The target is an anaerobic regulatory protein of the CRP/FNR family of transcriptional regulators, from Pseudomonadaceae: MSTTIPLRRVAEPHCNECSLVSLCLPTELTDNELIQVDQIITHGRTLQPGDVLFRQGEPALSVFALRSGSLKSVAVTEKGQEQITAFYLPGEMVGLSASEGEEYPVTTTALDTSAVCEVSFARLDNLSSHLPTLRRHFLKLMSREIRDSQQMMLLLSKKTAEQRLATFLLDLSARHRTRGYSATSFRLAMSRHDIADYLGLAVETVSRVLTRFSQADLLVVDGKQIDFNIAPGDFYARVEELF

The starting binder is a 126-residue nanobody (VHH): QVQLQESGGGLVQAGGSLRLSCAASERSFDLSVMGWFRQGPGKEREFAAAIESSDGNTYYADSVKGRFTISRDNDKNTVYLQMNSLKPDDTAVYYCAATYLLWEDLIADAEFYFYWGQGTQVTVSS

Predicted complex (target, then binder):
């Protein structure tokens, strides 16, 4: 009897059909090389809001690419104090802060319904030893992670609350532009509490600063919806002038 | 507030060289990227070159690659643009620009540079 089990739909696109491929992989890969990369990727994993992708302290076996949705990463102390270390948008690599033989230093969870691509470190290491373009790309992504962390250290040590929040919004603006989304009108995936945690500010401070930006006609803020009233290139200097 | 001050512009014959300088007023360690844009007569502002503060990685528009070299002096918070083999088409106002954001994909996008100098005129005669 051949009628009892429906074919499971594999709905997830392969890399050659993915609209985000240029964000995840080098554009110099040949078609054959792209097929080799696709063969080591697990495409079908989905997460619901609040689901854990990986936990702090788990063996670091895989790196991930976010295909849709959004994620956050949180480091937790022994006393249960939390610090958000990153937010992720589609096309971004997740799990680069650990390598094979290490543990994940953070817990990463979905902020909304998300889909990810998964690649084991072991398979990635083996393939990249035969694809120098892929290896160089991976090293470049890791270097970007380090630079982002250095910039965060400067933000937390040198910037005012107004400057921190302006930097955060402009960083999101740039990341939306890179994905072909609006750089001036976008919806935040995270709460005020998460923004405050990330920026090392009280929630009340984040709310007060957003109100100041709105009252100065720099932004329209409606819940999680952000609309810039001036060009992003003018925004930071205007914030420094006014506040 | 970071202030950017350009110098080194002027008149030069085709095939000649000029070196532009851009000094940042303070705290250059806070700036992720410094670079140069230019605006020719009747044209839109376009990217010329940029350099990252941390790694010294450099970026060039195709129209200047091989002829222009961007460099920096970390001690003086100054970025230089060495322009060789100048052509009349290089005639433009050259603007120094800087940003706290490090996005390689947007390095040529003027909208994500937050500080700008007043510009310096470069004129290349034929």
């Amino acid at each position: 009897m051949s009628t009892t089990i429906p074919l499971r739909r594999v709905a997830e696109p392969h890399c050659n059909e993915c609209s985000l491929v240029s964000l995840c992989l080098p554009t110099e890969l040949t078609d054959n090389e792209l097929i080799q990369v696709d063969q080591i990727i697990t495409h079908g994993r989905t997460l619901q809001p609040g689901d854990v992708l990986f936990r702090q302290g788990e063996p670091a076996l895989s790196v991930f690419a976010l295909r849709s949705g959004s994620l956050k990463s949180v480091a937790v102390t022994e006393k249960g104090q939390e610090q958000i270390t990153a937010f992720y948008l589609p096309g971004e690599m997740v799990g680069l802060s650990a390598s094979e033989g290490e543990e994940y230093p953070v817990t990463t969870t979905a902020l909304d319904t998300s889909a990810v691509c998964e690649v084991s470190f072991a398979r990635l290491d083996n393939l990249s030893s035969h694809l120098p373009t892929l290896r160089r790309h991976f090293l470049k992504l890791m270097s970007r992670e380090i630079r982002d962390s250095q910039q965060m250290m400067l933000l937390l040590s040198k910037k005012t609350a107004e400057q921190r929040l302006a930097t955060f919004l402009l960083d999101l603006s740039a990341r939306h532009r890179t994905r072909g989304y609006s750089a001036t009108s976008f919806r935040l995936a995270m709460s005020r509490h998460d923004i405050a945690d990330y920026l090392g500010l009280a929630v009340e401070t984040v709310s007060r600063v957003l109100t100041r930006f709105s009252q100065a006609d720099l932004l329209v803020v409606d819940g999680k919806q952000i609309d810039f009233n001036i060009a992003p290139g003018d925004f930071y200097a205007r914030v420094e002038e006014l506040f | 507030q970071v202030q950017l001050q350009e110098s080194g512009g002027g008149l030069v014959q085709a095939g000649g060289s000029l070196r532009l300088s851009c000094a940042a007023s303070e705290r250059s360690f806070d700036l992720s990227v410094m670079g140069w844009f230019r605006q020719g007569p009747g044209k839109e502002r376009e990217f010329a070159a940029a350099i990252e503060s941390s790694d010294g990685n450099t970026y060039y528009a195709d129209s200047v690659k091989g002829r222009f070299t961007i460099s920096r002096d970390n001690d003086k918070n100054t970025v230089y643009l060495q322009m060789n083999s100048l052509k009349p088409d290089d005639t433009a106002v050259y603007y120094c620009a800087a940003t706290y954001l490090l996005w390689e994909d947007l390095i040529a996008d003027a909208e994500f540079y937050f500080y700008w100098g007043q510009g310096t005129q470069v004129t290349v005669s034929s």

The site is mostly helical. The target offers basic side chains at Lys140, Arg147 and Arg177, acidic ones at Asp171 and Glu240, and nonpolar surface at Leu170, Ala174 and Tyr236. The nanobody meets it mainly through its CDR3 loop. Numbering is sequential along each chain and follows no antibody scheme.

All structures and outcomes here are computed, not measured, with the effect of each change inferred from a predicted interface. Each round is compared with the working design, the best sequence up to that point.

## Round 1: Leu106

What happens when L106F puts an aromatic ring in place of a CDR3 leucine?

The variant is predicted to bind worse and is set aside. Leu106 lies against the target's Ala174 and Arg177, whereas the phenylalanine version has no reliable placement on the target. The ring may be too bulky for this spot.

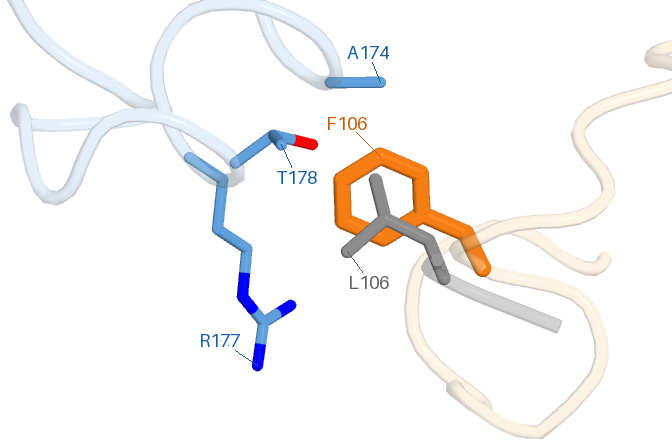
L106F, with the old side chain gray, the new one orange, and target residues Ala174, Arg177 and Thr178 blue. Dashes in these pictures mark polar contacts in a single prediction; the description keeps to bonds found in a majority of the models.

## Round 2: Leu106

How does the smaller side chain of L106V fare?

The prediction is essentially unchanged, so leucine stays. Valine still rests on the target's Arg177 but no longer reaches Ala174. This position seems to tolerate a little less bulk more readily than extra bulk.

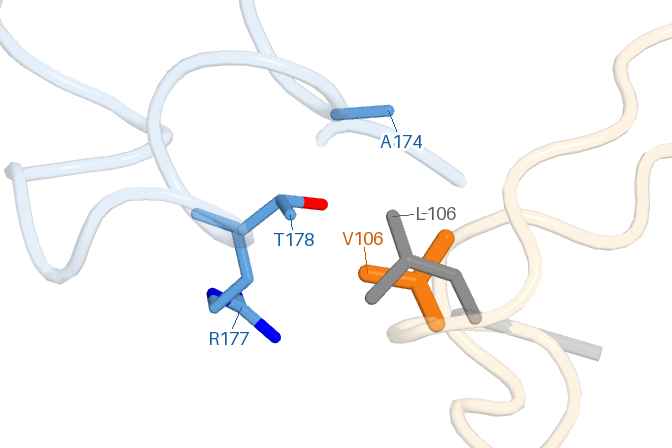
L106V beside target residues Ala174, Arg177 and Thr178.

## Round 3: Phe112

F112L swaps a CDR3 ring for a branched hydrophobic side chain. What follows?

The predicted effect is negative, and Phe112 is retained. Its ring covers Ser173, Ala174 and Arg177 on a target helix, while the leucine variant yields no trustworthy pose. Hydrophobicity alone appears insufficient here.

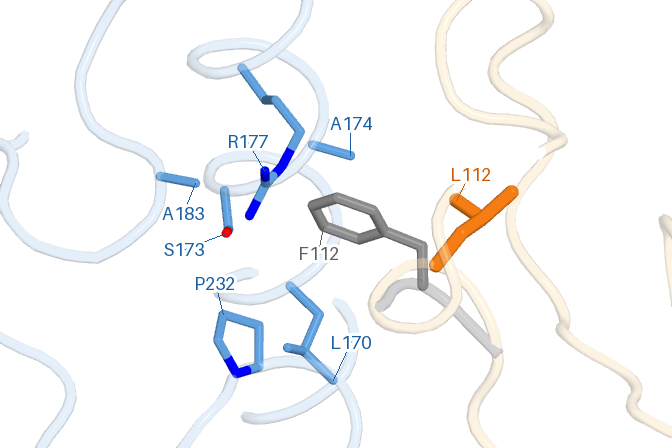
L112 in place of phenylalanine (F112L), among target residues including Ser173, Ala174 and Arg177.

## Round 4: Ser54

What does S54N do by replacing a CDR2 hydroxyl with an amide?

It is computed to be neutral and is not adopted. Serine only grazes the target's Arg147, and asparagine only grazes Gln150 and Gln151, suggesting a peripheral position. Elsewhere, binder Leu106 gains contact with target Thr178, and binder Tyr115 loses contact with target Tyr236.

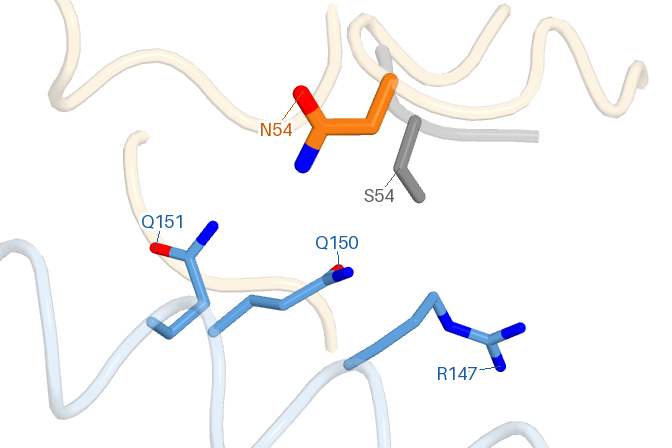
S54N near target residues Arg147, Gln150 and Gln151.

## Round 5: Leu101

How does the complex respond to L101M, which gives CDR3 a longer, unbranched side chain?

This change is predicted to stabilize the complex and enters the working design. Leucine sits against the target's Asp171, whereas methionine lies on Thr167. The binder's Phe112 and Phe114 also pick up target Pro232 and Gly233, respectively. Methionine's flexibility may let the loop settle more closely.

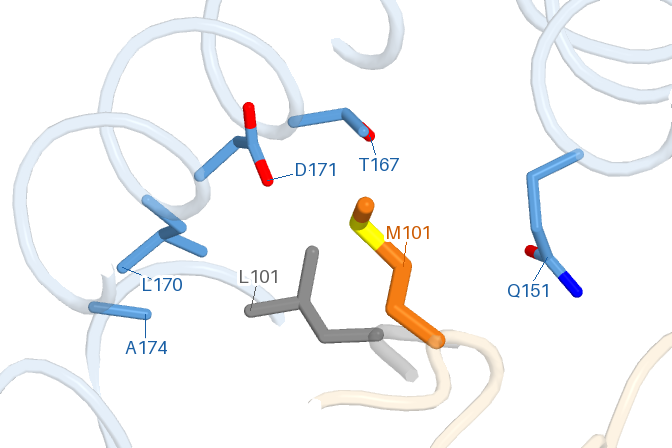
L101M with target residues including Thr167, Leu170 and Asp171.

## Round 6: Phe112

What if F112N makes this CDR3 position small and polar?

The variant comes out far behind in the prediction and is dropped. Phe112 now contacts the target's Pro232 as well as Ser173, Ala174 and Arg177, and with asparagine no dependable complex emerges. As with leucine, the likely problem is losing the broad face of the ring.

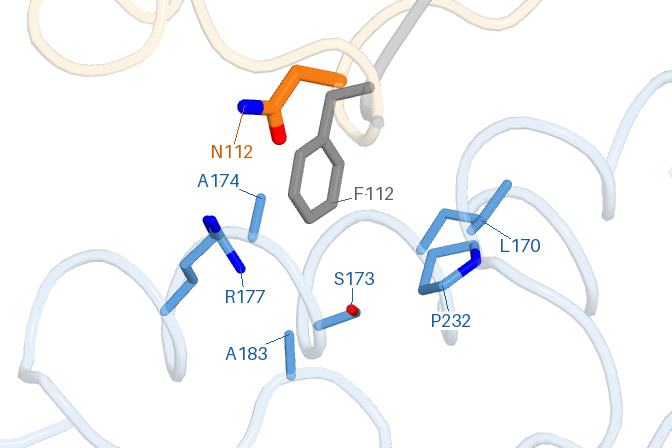
F112N amid target residues including Ala174, Arg177 and Pro232.

## Round 7: Asp109

D109Q exchanges a CDR3 acid for a longer, neutral amide. Which way does the prediction go?

The change is computed to be strongly unfavorable, so aspartate remains. Asp109 forms a salt bridge with the target's Arg177, and the glutamine variant cannot be placed with confidence. An amide can hydrogen-bond to arginine but offers no opposing charge, which may explain the loss.

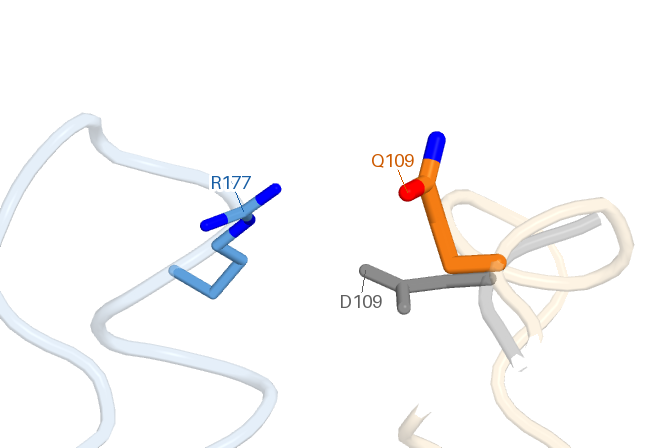
D109Q next to target Arg177.

## Round 8: Asp105

What comes of D105P, which replaces another CDR3 acid with a rigid proline?

The two designs come out about level in the prediction, and Asp105 stays. Both residues lean on the target's Thr178. This aspartate has no salt bridge to the target to lose, and the loop apparently accommodates proline's restricted backbone.

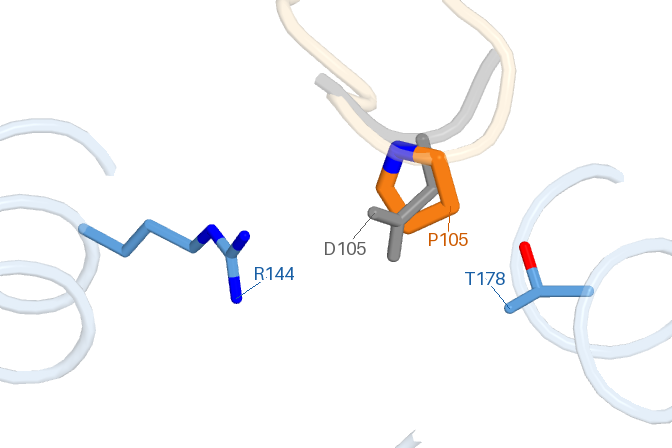
D105P with target residues Arg144 and Thr178.

## Round 9: Phe114

What is the effect of adding a hydroxyl to a CDR3 ring through F114Y?

It is predicted to destabilize the complex and is not kept. Tyrosine holds on to the target's Leu170 and Gly233 but trades Tyr236 for Pro232. The binder's Trp103 shifts from target Leu170 to Arg175, its Phe112 loses target Pro232, and its Glu104 loses the salt bridge to target Arg147. Making room for the hydroxyl seems to disturb much of the loop.

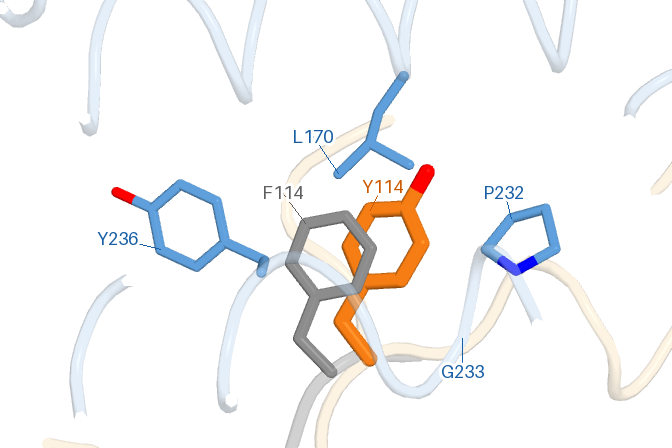
F114Y among target residues Leu170, Pro232, Gly233 and Tyr236.

## Round 10: Leu102

How does L102Q, a nonpolar-to-polar change in CDR3, compare?

It comes out behind in the prediction, leaving leucine in place. Both side chains lie against the target's Arg147, and glutamine adds a hydrogen bond to it. However, the binder's Glu104 loses its salt bridge to that same arginine. The new bond may not repay the lost charge pair.

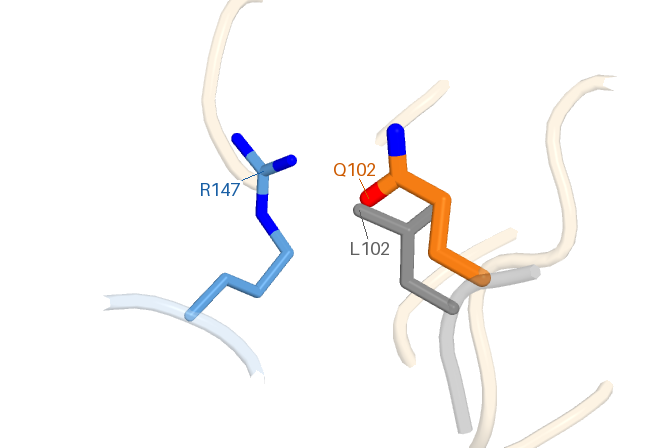
L102Q beside target Arg147.

## Round 11: Phe29

F29R puts a positive charge where CDR1 has an aromatic ring. What results?

The predicted effect is negligible, and the working design keeps Phe29. Phenylalanine merely brushes the target's Leu154, and arginine finds no consistent partner. Even a drastic chemical change can apparently matter little at the rim.

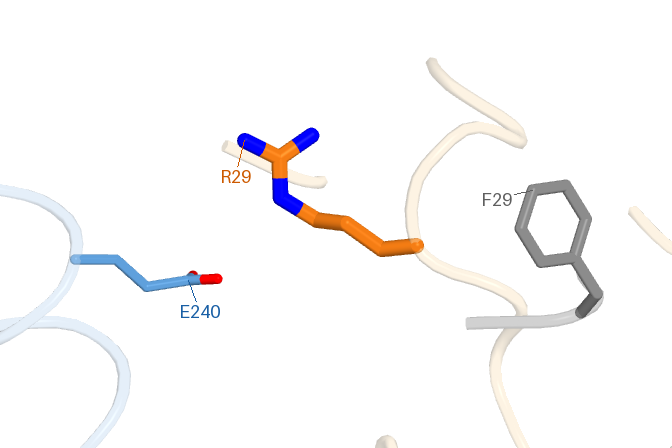
F29R with target Glu240, the old binder superimposed on the new pose.

## Round 12: Tyr100

What does a similar exchange, Y100R, do in CDR3?

This variant is predicted to bind better and becomes the working design. Tyrosine rests on the target's Tyr236, while arginine instead forms a salt bridge with Glu240. The binder's Met101 and Phe112 also gain contact with target Leu170, and its Glu111 with target Ala231. The benefit plausibly comes from placing a positive charge within reach of an acid.

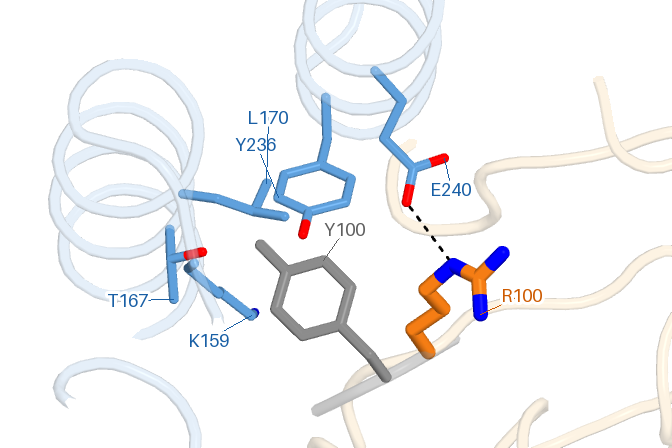
Y100R with target residues including Leu170, Tyr236 and Glu240.

## Round 13: Phe112

With Arg100 and Met101 now in the binder, how does F112L fare?

Its predicted effect is strongly negative, so phenylalanine stays. The ring by now nestles among the target's Leu170, Ser173, Ala174, Arg177, Ala183 and Pro232, and leucine again leaves the binding pose uncertain. It probably cannot fill the space that the ring occupies.

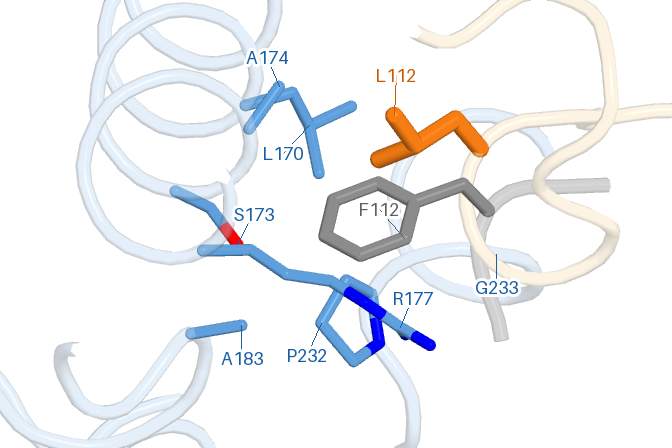
F112L surrounded by target residues including Leu170, Arg177, Ala183 and Pro232.

## Round 14: Asp109

What happens when D109S puts a short, neutral side chain in this part of CDR3?

The variant is predicted to bind far worse and is discarded. Serine cannot reproduce the salt bridge to the target's Arg177, and no convincing pose is found. Since both a longer and a shorter neutral residue fare badly, the negative charge is probably what matters.

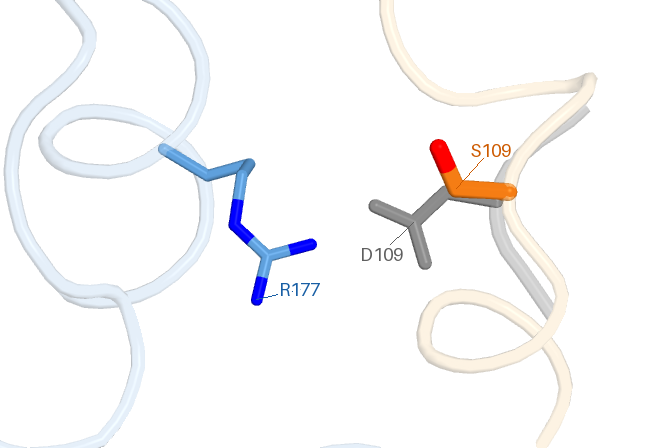
D109S with target Arg177, the variant superimposed on the earlier design's pose.

## Round 15: Tyr113

How does Y113N, which shrinks a CDR3 aromatic residue to an amide, affect the design?

It is predicted to destabilize the complex greatly, and Tyr113 is retained. Tyrosine makes only glancing contact with the target's Gly233 and Asp234, yet the variant has no reliable placement. The contacts do not explain this, though the ring might support the loop's own shape.

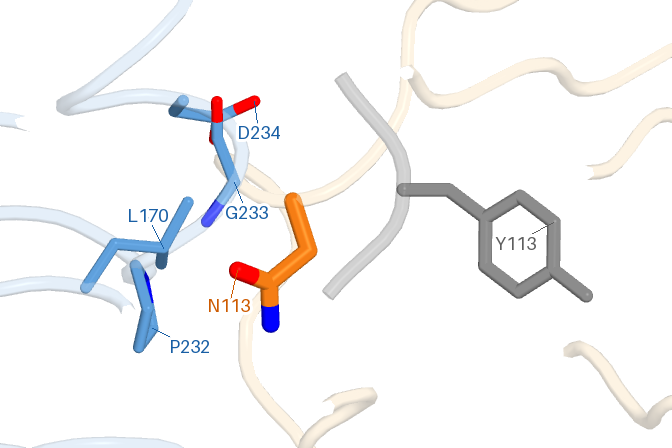
Y113N near target residues including Gly233 and Asp234, the variant overlaid on the earlier design's pose.

## Round 16: Phe114

F114I replaces a CDR3 ring with a compact, branched side chain. What is the outcome?

The change is computed to be favorable and is carried forward. Isoleucine keeps the target's Leu170 and Tyr236 and contacts Ala237 in place of Gly233. The binder's Arg100 now lies against target Tyr236, while target Asp171 gains packing from binder Met101 and a hydrogen bond from binder Trp103. The binder's Tyr115 gives up its contact with Ala237. Together with the tyrosine result, this suggests that a smaller nonpolar side chain lets its neighbors sit better.

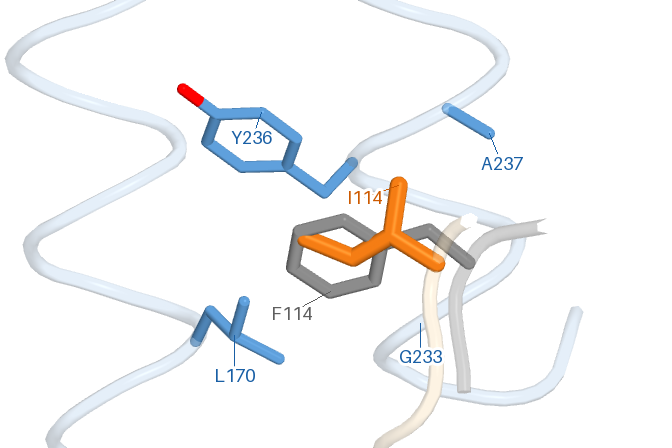
F114I among target residues Leu170, Gly233, Tyr236 and Ala237.

## Round 17: Arg100

What does R100K do by exchanging one basic CDR3 residue for another?

Predicted binding is about the same, so arginine stays. Lysine preserves both the packing against the target's Tyr236 and the salt bridge to Glu240. A positive charge on a long side chain seems to be enough.

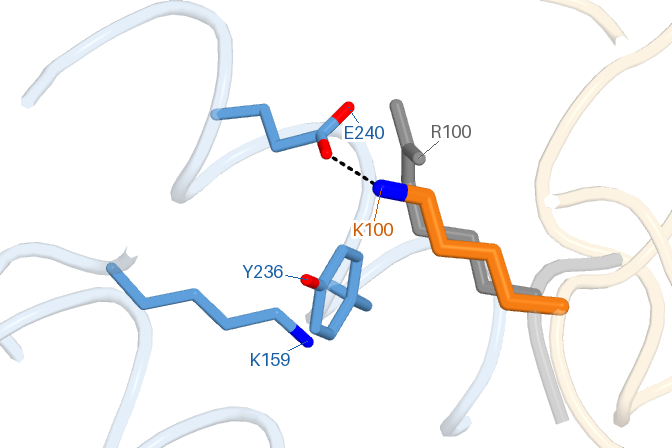
R100K with target residues Lys159, Tyr236 and Glu240.

## The resulting design

The best design overall carries Y100R/L101M/F114I and comes out far ahead of the start in the prediction, with a confidently modelled interface. Its sequence is: QVQLQESGGGLVQAGGSLRLSCAASERSFDLSVMGWFRQGPGKEREFAAAIESSDGNTYYADSVKGRFTISRDNDKNTVYLQMNSLKPDDTAVYYCAATRMLWEDLIADAEFYIYWGQGTQVTVSS

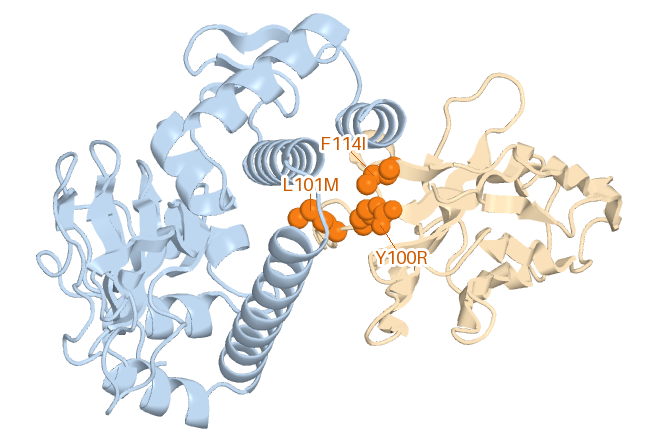
The whole final complex, with the target pale blue, the binder pale orange, and the side chains changed by Y100R/L101M/F114I as orange spheres.

Against this target, the predictions favor a CDR3 that holds the target's Arg177 by both charge and shape. On the binder, that means an acid at 109, phenylalanine at 112, and leucine or valine at 106. They also favor arginine or lysine at 100 facing target Glu240, flexible methionine at 101, nonpolar leucine at 102, and compact isoleucine at 114 against target Leu170, Tyr236 and Ala237.

Other binder residues contribute in the final model, though no round changes them. Trp103 hydrogen-bonds to target Asp171, and Tyr115 to target Glu240. Asp30 pairs with target Lys159, Glu111 with target Arg177, and Glu104 with target Lys140, Arg144 and Arg147.

Binder positions 29, 54 and 105 tolerate the changes tried. The predictions argue against neutralizing Asp109, removing the ring of Phe112 or Tyr113, enlarging Leu106 to phenylalanine, or introducing glutamine at 102 or tyrosine at 114.